# Reading a minibinder's interface with Pseudomonas hemagglutinin

The target is hemagglutinin from Pseudomonas aeruginosa, possibly a single domain of it. Its site spans a set of strands and adjoining loops, where hydrophobic side chains lie among glutamines and charged residues.

Target sequence: GGALVNTGAARLASGGGLLLRSASVDNRGGKLVSQGLLEISAGSLDNSASGTLASQADMSLRLVGGALRNQQDGLIFSQAGALEVQAGSLDNRQGTLQAQGDNRLRIGGALDNQGGRLDSRAGNLDLQSGSLDNGAGGVLNSAKGWLTLVTGLFDNSAGVTQAQSLEIRAGQGVRNQQGHLSALGGDN

Starting minibinder, 67 residues: DDDLDVEIEIEELPGNEVKLTLRITLASGTVYTFTFLFPANDEDDYEEELKIFREVAPKLIDAVRGD

In silico complex, binder last:
Amino acid sequence: GGALVNTGAARLASGGGLLLRSASVDNRGGKLVSQGLLEISAGSLDNSASGTLASQADMSLRLVGGALRNQQDGLIFSQAGALEVQAGSLDNRQGTLQAQGDNRLRIGGALDNQGGRLDSRAGNLDLQSGSLDNGAGGVLNSAKGWLTLVTGLFDNSAGVTQAQSLEIRAGQGVRNQQGHLSALGGDN
Amino acid sequence: DDDLDVEIEIEELPGNEVKLTLRITLASGTVYTFTFLFPANDEDDYEEELKIFREVAPKLIDAVRGD
């Protein structure tokens, strides 16, 4: 299959939905913007080096077995909907994935969120991965709901993990040296 | 580009939260909105959200800017 290349500050915008299907998507430094559903089905997606994906509605990234790269200030933002990601790996170092609704990530292997941010503003943050590294200032946040994590090794050293309620299942352990794990439930 | 309008709307919500809506209107009339919630009762949480807003808002404005 072919590659979709949207680099060099290129913009692709839709006043409705935006549905992309390709062998790979290279959006480094590029802008993909949708008023409706933004759906990418590809073997890989590179949104690193200041790439931006933004949707006014739901966003779905389906990279079965492939890599999602969002490091170096990548931004993935769903304003009025849920964000769903399926990938083989996720590199979100210094990147941001934010949804106003549910933010659901299903990563077959490594999820590297060192210095990055995974966030649900009004919904749940639901994470499944082979491993999760939230060190070096990484942030996992669900402002109004649950953070649910199923993973192998969860490293939250020097990181912040915060939600109203937490459910963490880490089959290979949790490291939390100089980290913050907070369940904020119970308003006053 | 000189042909877009950026507005910030602030709304107080129950529970000591402030809702900031970034509204970007293109010359075509197309409108994009992006919402940020500020917990007004915790200075550390407020400053964290402000940091996010300052990092993200310019990127969103640039991303939706058209001809």

The binder meets the site mainly through its third strand and its helix. All structures and outcomes here are computed predictions, with nothing measured in a laboratory. Each candidate adds mutations to the working design, the best so far, and is compared with it.

## Arginine in place of Thr30, asparagine in place of Thr35, isoleucine in place of Val56

What happens when strand and helix both gain larger side chains?

Result: The candidate ranks far worse. Binder Thr35 hydrogen-bonds to the target's Gln79, and Val56 rests against the target's Leu75 and Phe77. Either fit may suffer, but the variant has no reliable pose to inspect.

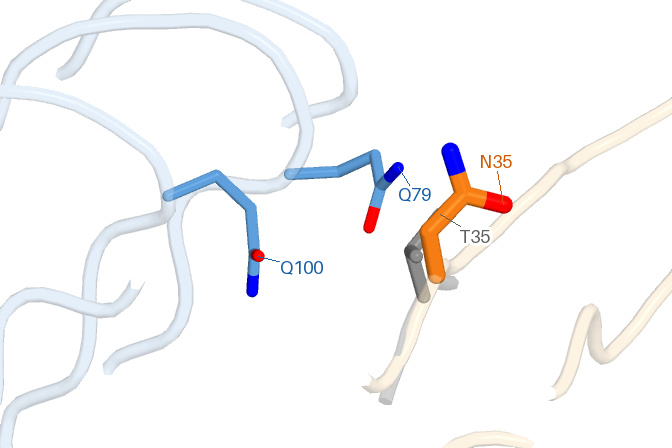
Asparagine in place of Thr35, overlaid on the earlier pose near target Gln79, with the old side chain gray, the new orange and target residues blue. These views use one predicted model apiece and draw its polar contacts as dashes; the discussion ignores those that don't recur across predictions.

## Lysine in place of Thr30, tryptophan in place of Phe34

How does the strand take a charge and a larger ring?

Result: This pair is inferior by the score. Originally, Thr30 touches target Gln35, while Phe34 meets target Phe77 and Gln79. The new placement is uncertain, and neither mutation can be blamed alone.

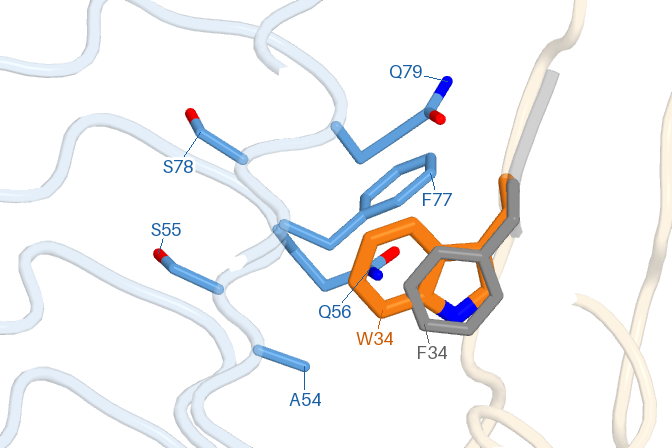
Tryptophan in place of Phe34, overlaid near target Phe77 and Gln79.

## Isoleucine in place of Thr33, lysine in place of Phe34, leucine in place of Ala63

What does redistributing polar and hydrophobic groups do?

Result: It ranks far worse, with no dependable pose. Thr33 bonds to target Gln56 through backbone, so likelier causes are losing the ring against target Phe77 or crowding Ala63's spot beside target Lys31 and Thr52.

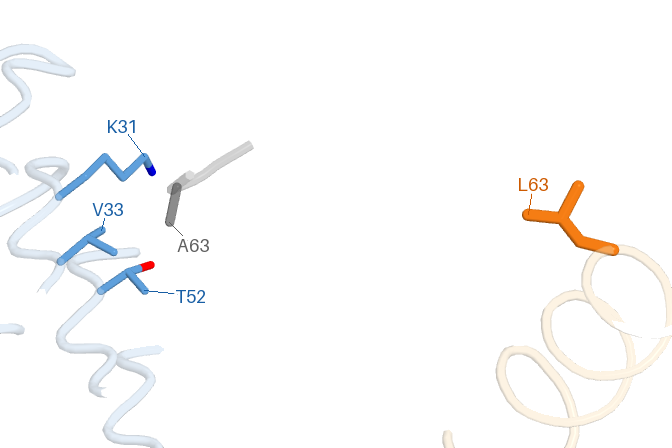
Leucine in place of Ala63, overlaid near target Lys31 and Thr52.

## Glutamate in place of Val56, aspartate in place of Val64

Do acids suit these helix positions?

Result: The candidate is far inferior by the score and cannot be placed reliably. Val64 only grazes target Val33, but Val56 covers target Leu75 and Phe77, where burying a charge is probably costly.

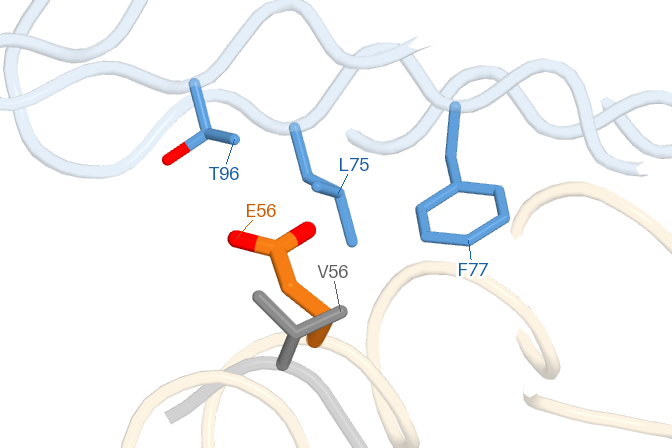
Glutamate in place of Val56, overlaid near target Leu75 and Phe77.

## Leucine in place of Thr35, tyrosine in place of Val64

What comes of extra bulk on strand and helix?

Result: The ranking is far worse. Leucine lacks the hydroxyl that Thr35 offers target Gln79, and tyrosine may crowd target Val33, though the unresolved pose confirms neither explanation.

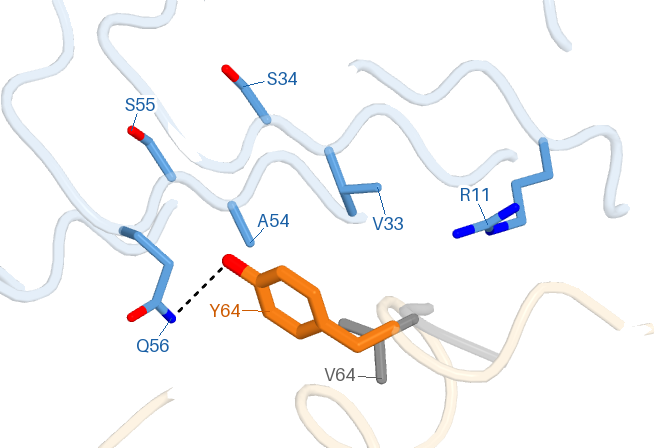
Tyrosine in place of Val64, near target Arg11 and Val33.

## Methionine in place of Leu60, asparagine in place of Asp62

Do two conservative helix mutations matter?

Result: Together they rank far worse, leaving the placement unclear. Leu60 sits against target Leu75 and Phe77, and Asp62 forms a salt bridge with target Lys31. Altered packing, lost charge or both could be responsible.

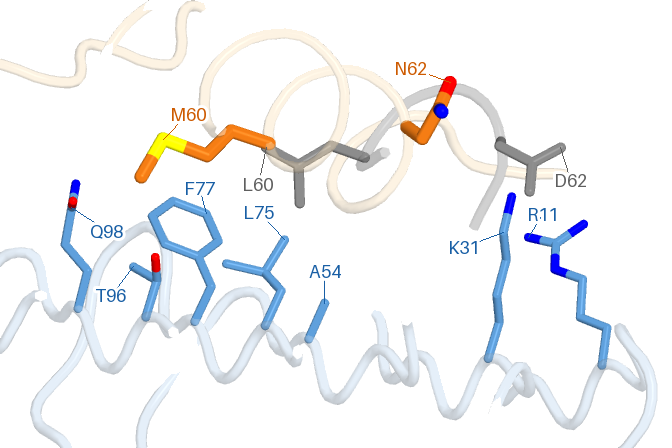
Methionine in place of Leu60 and asparagine in place of Asp62, near target Lys31, Leu75 and Phe77.

## Glutamine in place of Asp62, isoleucine in place of Ala63, glutamine in place of Arg65

What if the helix end loses charges and gains a branched side chain?

Result: By the score, this is far inferior. Glutamine cannot keep Asp62's salt bridge to target Lys31, and isoleucine may overfill alanine's space; Arg65 only brushes target Arg11. No trustworthy pose tests these ideas.

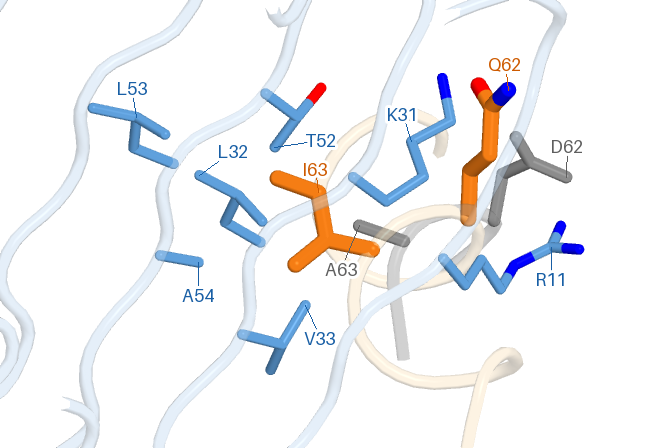
Isoleucine in place of Ala63 and glutamine in place of Asp62, overlaid near target Lys31 and Thr52.

## Phenylalanine in place of Tyr32, leucine in place of Glu48, methionine in place of Val56

How does a more hydrophobic surface fare?

Result: It ranks worse, and its contacts are uncertain. Strand residue Tyr32 lies against target Val33, Gln35 and Gln56, while helix residue Glu48 pairs with target Arg117. Losing the hydroxyl or the charge may matter, as may lengthening Val56.

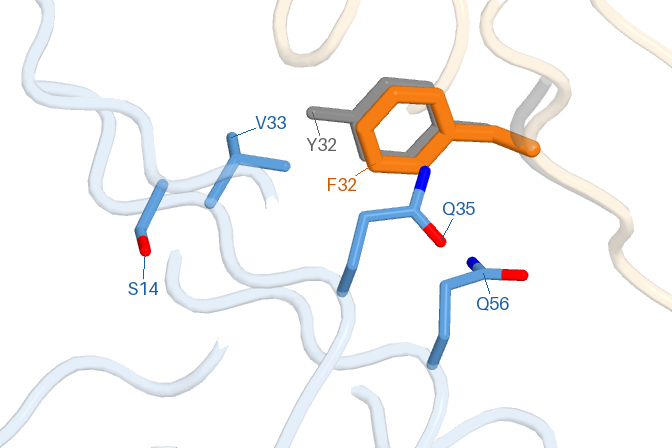
Phenylalanine in place of Tyr32, near target Val33, Gln35 and Gln56.

## Histidine in place of Ile52, isoleucine in place of Arg65

What if the helix loses one isoleucine and gains another?

Result: This candidate ranks better and becomes the working design. His52 keeps isoleucine's packing against target Arg117 and adds a hydrogen bond to target Gln98, suggesting that a polar ring suits these polar surroundings. Ile65 makes a backbone hydrogen bond to target Arg11, and binder Lys59 gains a salt bridge to target Asp73. The mutations' shares cannot be separated.

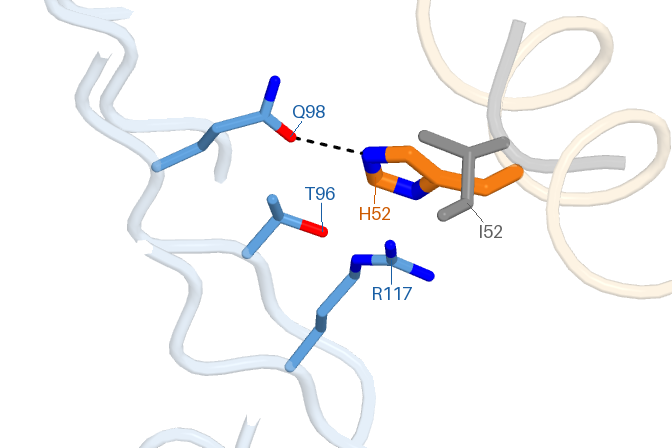
Histidine in place of Ile52, near target Gln98 and Arg117.

## Alanine in place of Glu49, isoleucine in place of Lys59

What follows from removing two helix charges?

Result: The design ranks far worse, without a settled pose. Glu49 pairs with target Arg117 and Arg121, and Lys59 with target Asp73. Neither replacement can form salt bridges, which plausibly explains the drop.

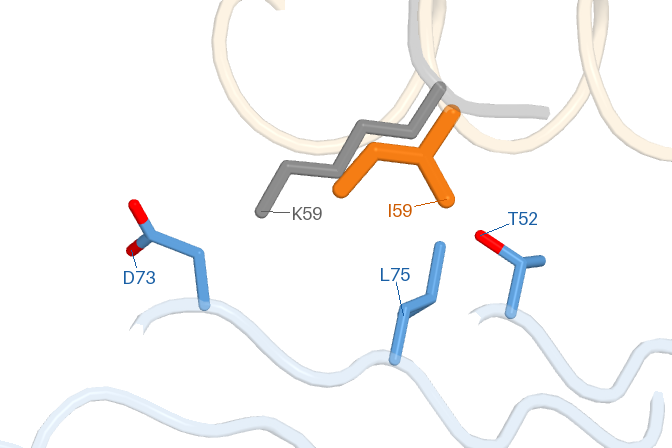
Isoleucine in place of Lys59, overlaid near target Asp73 and Leu75.

## Leucine in place of Val31, glycine in place of Ala63

What if a strand residue grows while a helix residue shrinks?

Result: The pair is inferior by the score. Leu31 retains the backbone hydrogen bond to target Gln35. Gly63 loses alanine's packing against target Lys31 and Thr52, making it the likelier cause, especially as glycine tends to loosen helices.

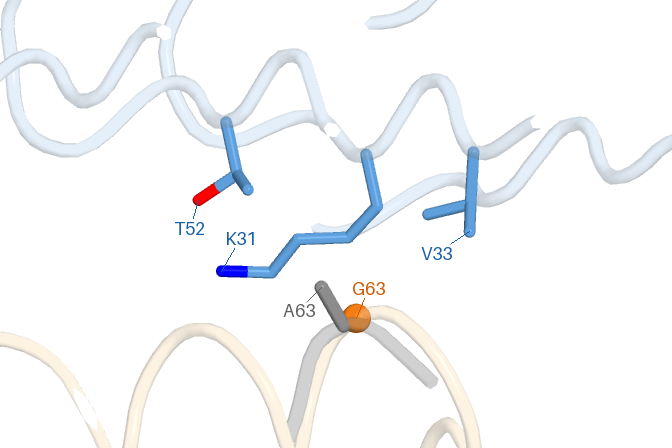
Glycine in place of Ala63, near target Lys31 and Thr52.

## Glutamate in place of Ala63, alanine in place of Gly66

How do an acid in the helix and a methyl in the following loop fare?

Result: They rank far worse, and no clear pose emerges. Despite target Lys31's positive charge, glutamate may be too large for alanine's spot. Gly66 has little target contact, though its flexibility could matter.

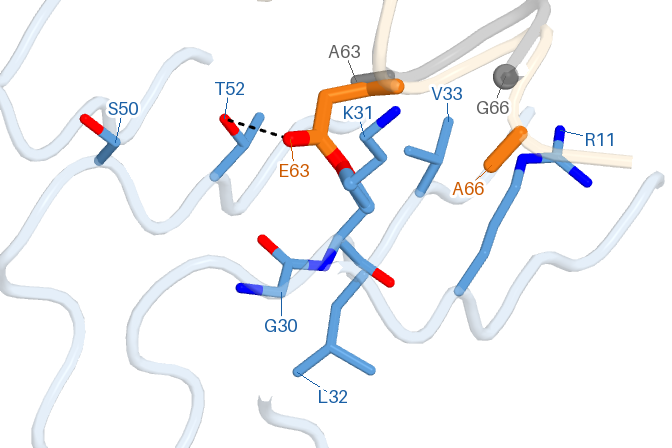
Glutamate in place of Ala63 and alanine in place of Gly66, near target Arg11 and Lys31.

## Histidine in place of Phe34, leucine in place of Lys59

What if the strand becomes more polar and the helix less so?

Result: The score marks this as far inferior. Histidine may match target Phe77 less well than phenylalanine does, and leucine cannot replace Lys59's salt bridge to target Asp73. The new contacts remain unknown.

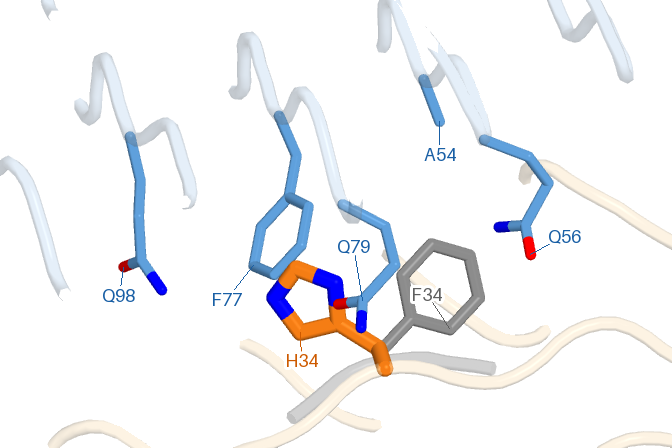
Histidine in place of Phe34, overlaid near target Phe77.

## Leucine in place of Phe36, arginine in place of Leu37, proline in place of Ala63

How do two strand mutations combine with a helix proline?

Result: The combination ranks far worse and has no reliable placement. Phe36's ring against target Phe77 is gone, arginine may repel target Arg121 and Lys144, and proline may distort the helix.

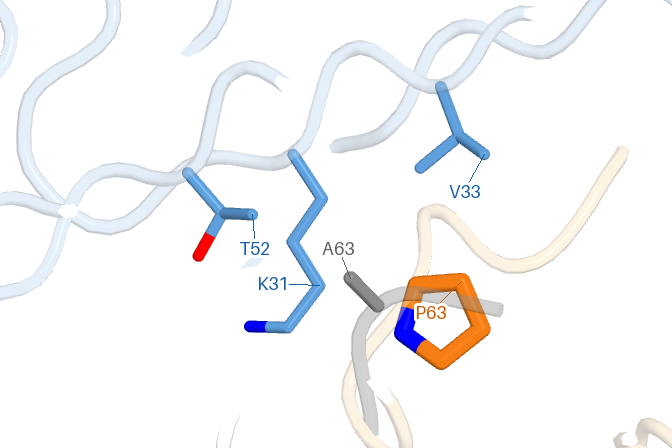
Proline in place of Ala63, near target Lys31 and Thr52.

## Serine in place of Thr35, lysine in place of Glu55

What do a smaller strand residue and a reversed helix charge bring?

Result: The candidate is superior by the score, and both mutations carry forward. Ser35 preserves the hydrogen bonds to target Gln79. Where Glu55 has no steady contact, Lys55 bonds to the backbone of target Gln94 and takes over Lys59's salt bridge with target Asp73. This charge match probably contributes.

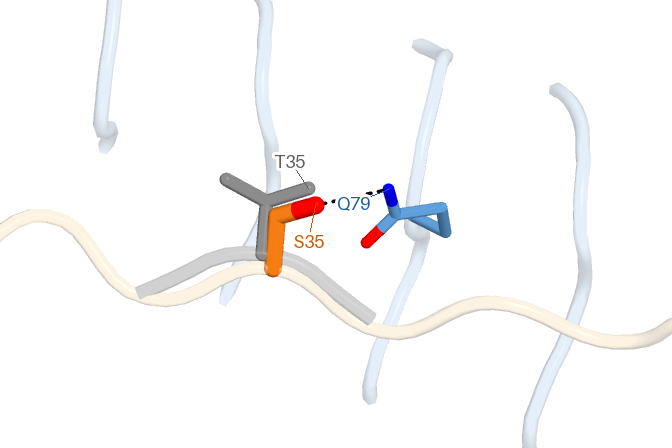
Serine in place of Thr35, near target Gln79.

## Aspartate in place of His52, phenylalanine in place of Ala63, aspartate in place of Gly66

How do helix and loop respond to two acids and a phenyl ring?

Result: This variant ranks far worse, its pose undetermined. It gives up histidine's fit against target Thr96, Gln98 and Arg117, and phenylalanine may crowd target Lys31 and Thr52.

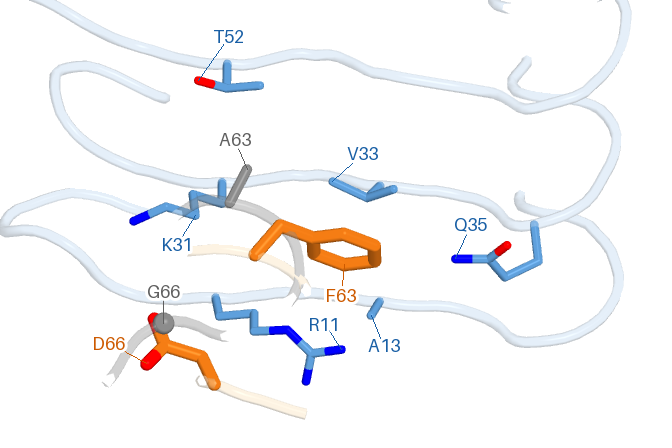
Phenylalanine in place of Ala63 and aspartate in place of Gly66, near target Arg11, Lys31 and Thr52.

## Arginine in place of Thr30, threonine in place of Ser35, isoleucine in place of Pro39

What happens with mutations spread along the third strand?

Result: They rank better, and all enter the working design. Arg30 still touches target Gln35, Thr35 keeps its bonds to target Gln79 while adding packing against target Gln100, and Ile39 grazes target Ala143. Binder Phe36 and Leu37 gain contacts with target Gln98 and Lys144, respectively. Closer strand packing may outweigh losses elsewhere, including His52's contact with target Thr96.

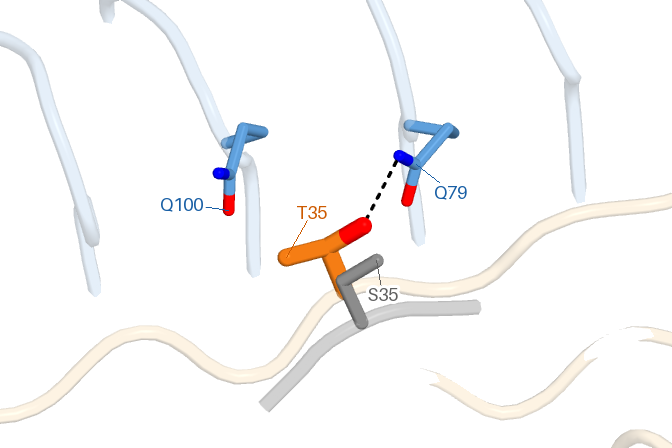
Threonine in place of Ser35, near target Gln79 and Gln100.

## Tryptophan in place of Phe34, arginine in place of Ile65

What does a larger strand ring do alongside a restored helix arginine?

Result: The ranking is about level, so the working design stays. Trp34 keeps contact with the target's Ala54 and Phe77 and also reaches its Ser55, Gln56 and Gln79. Either residue at binder position 65 only skims target Arg11. Losses elsewhere, such as Ala63's packing against target Thr52, may offset the gains.

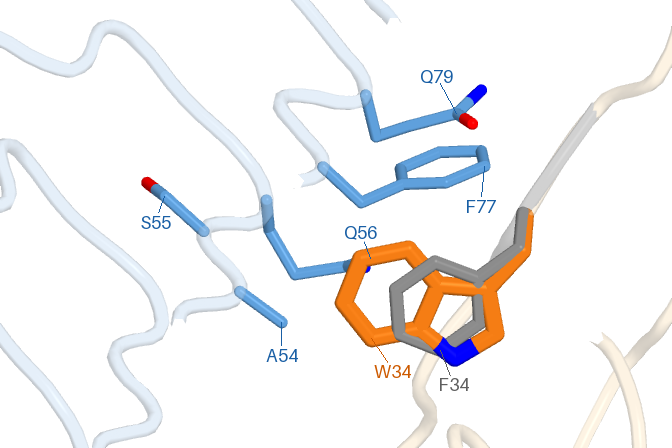
Tryptophan in place of Phe34, near target Ala54, Gln56 and Phe77.

## What this target wants

The best design ranks far better than the start and has a confidently predicted interface. It carries Arg30, Ile39, His52, Lys55 and Ile65, with Thr35 restored.

Final sequence: DDDLDVEIEIEELPGNEVKLTLRITLASGRVYTFTFLFIANDEDDYEEELKHFRKVAPKLIDAVIGD

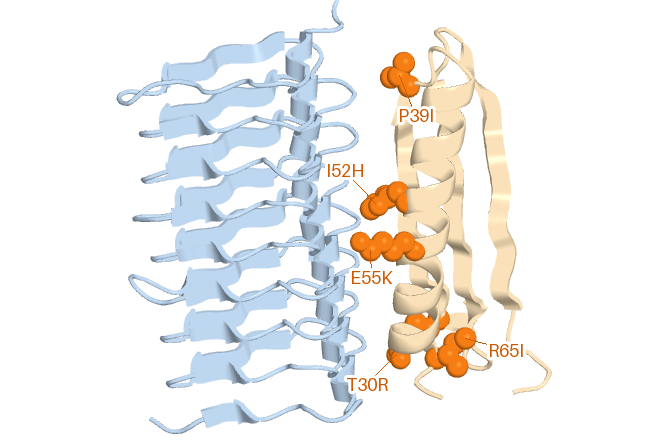
The final complex, target pale blue and binder pale orange, with side chains that differ from the start as orange spheres.

The predictions favor a binder strand that makes backbone hydrogen bonds to the target's Gln35, Gln56, Gln79 and Arg121, with a small hydroxyl side chain at binder position 35. Aromatic rings at binder positions 34 and 36, together with Val56 and Leu60, cover the target's Leu75 and Phe77.

Around that hydrophobic patch, they favor complementary polar groups: Glu49 for target Arg117 and Arg121, His52 for target Gln98, Lys55 and Lys59 near target Asp73, and Asp62 for target Lys31. Alanine appears to suit binder position 63, since every candidate replacing it ranks lower.

Although the mutations come in groups, which makes individual blame uncertain, the predictions argue against putting charges on the hydrophobic patch, stripping the helix of its salt bridges, or placing bulk, glycine or proline at position 63.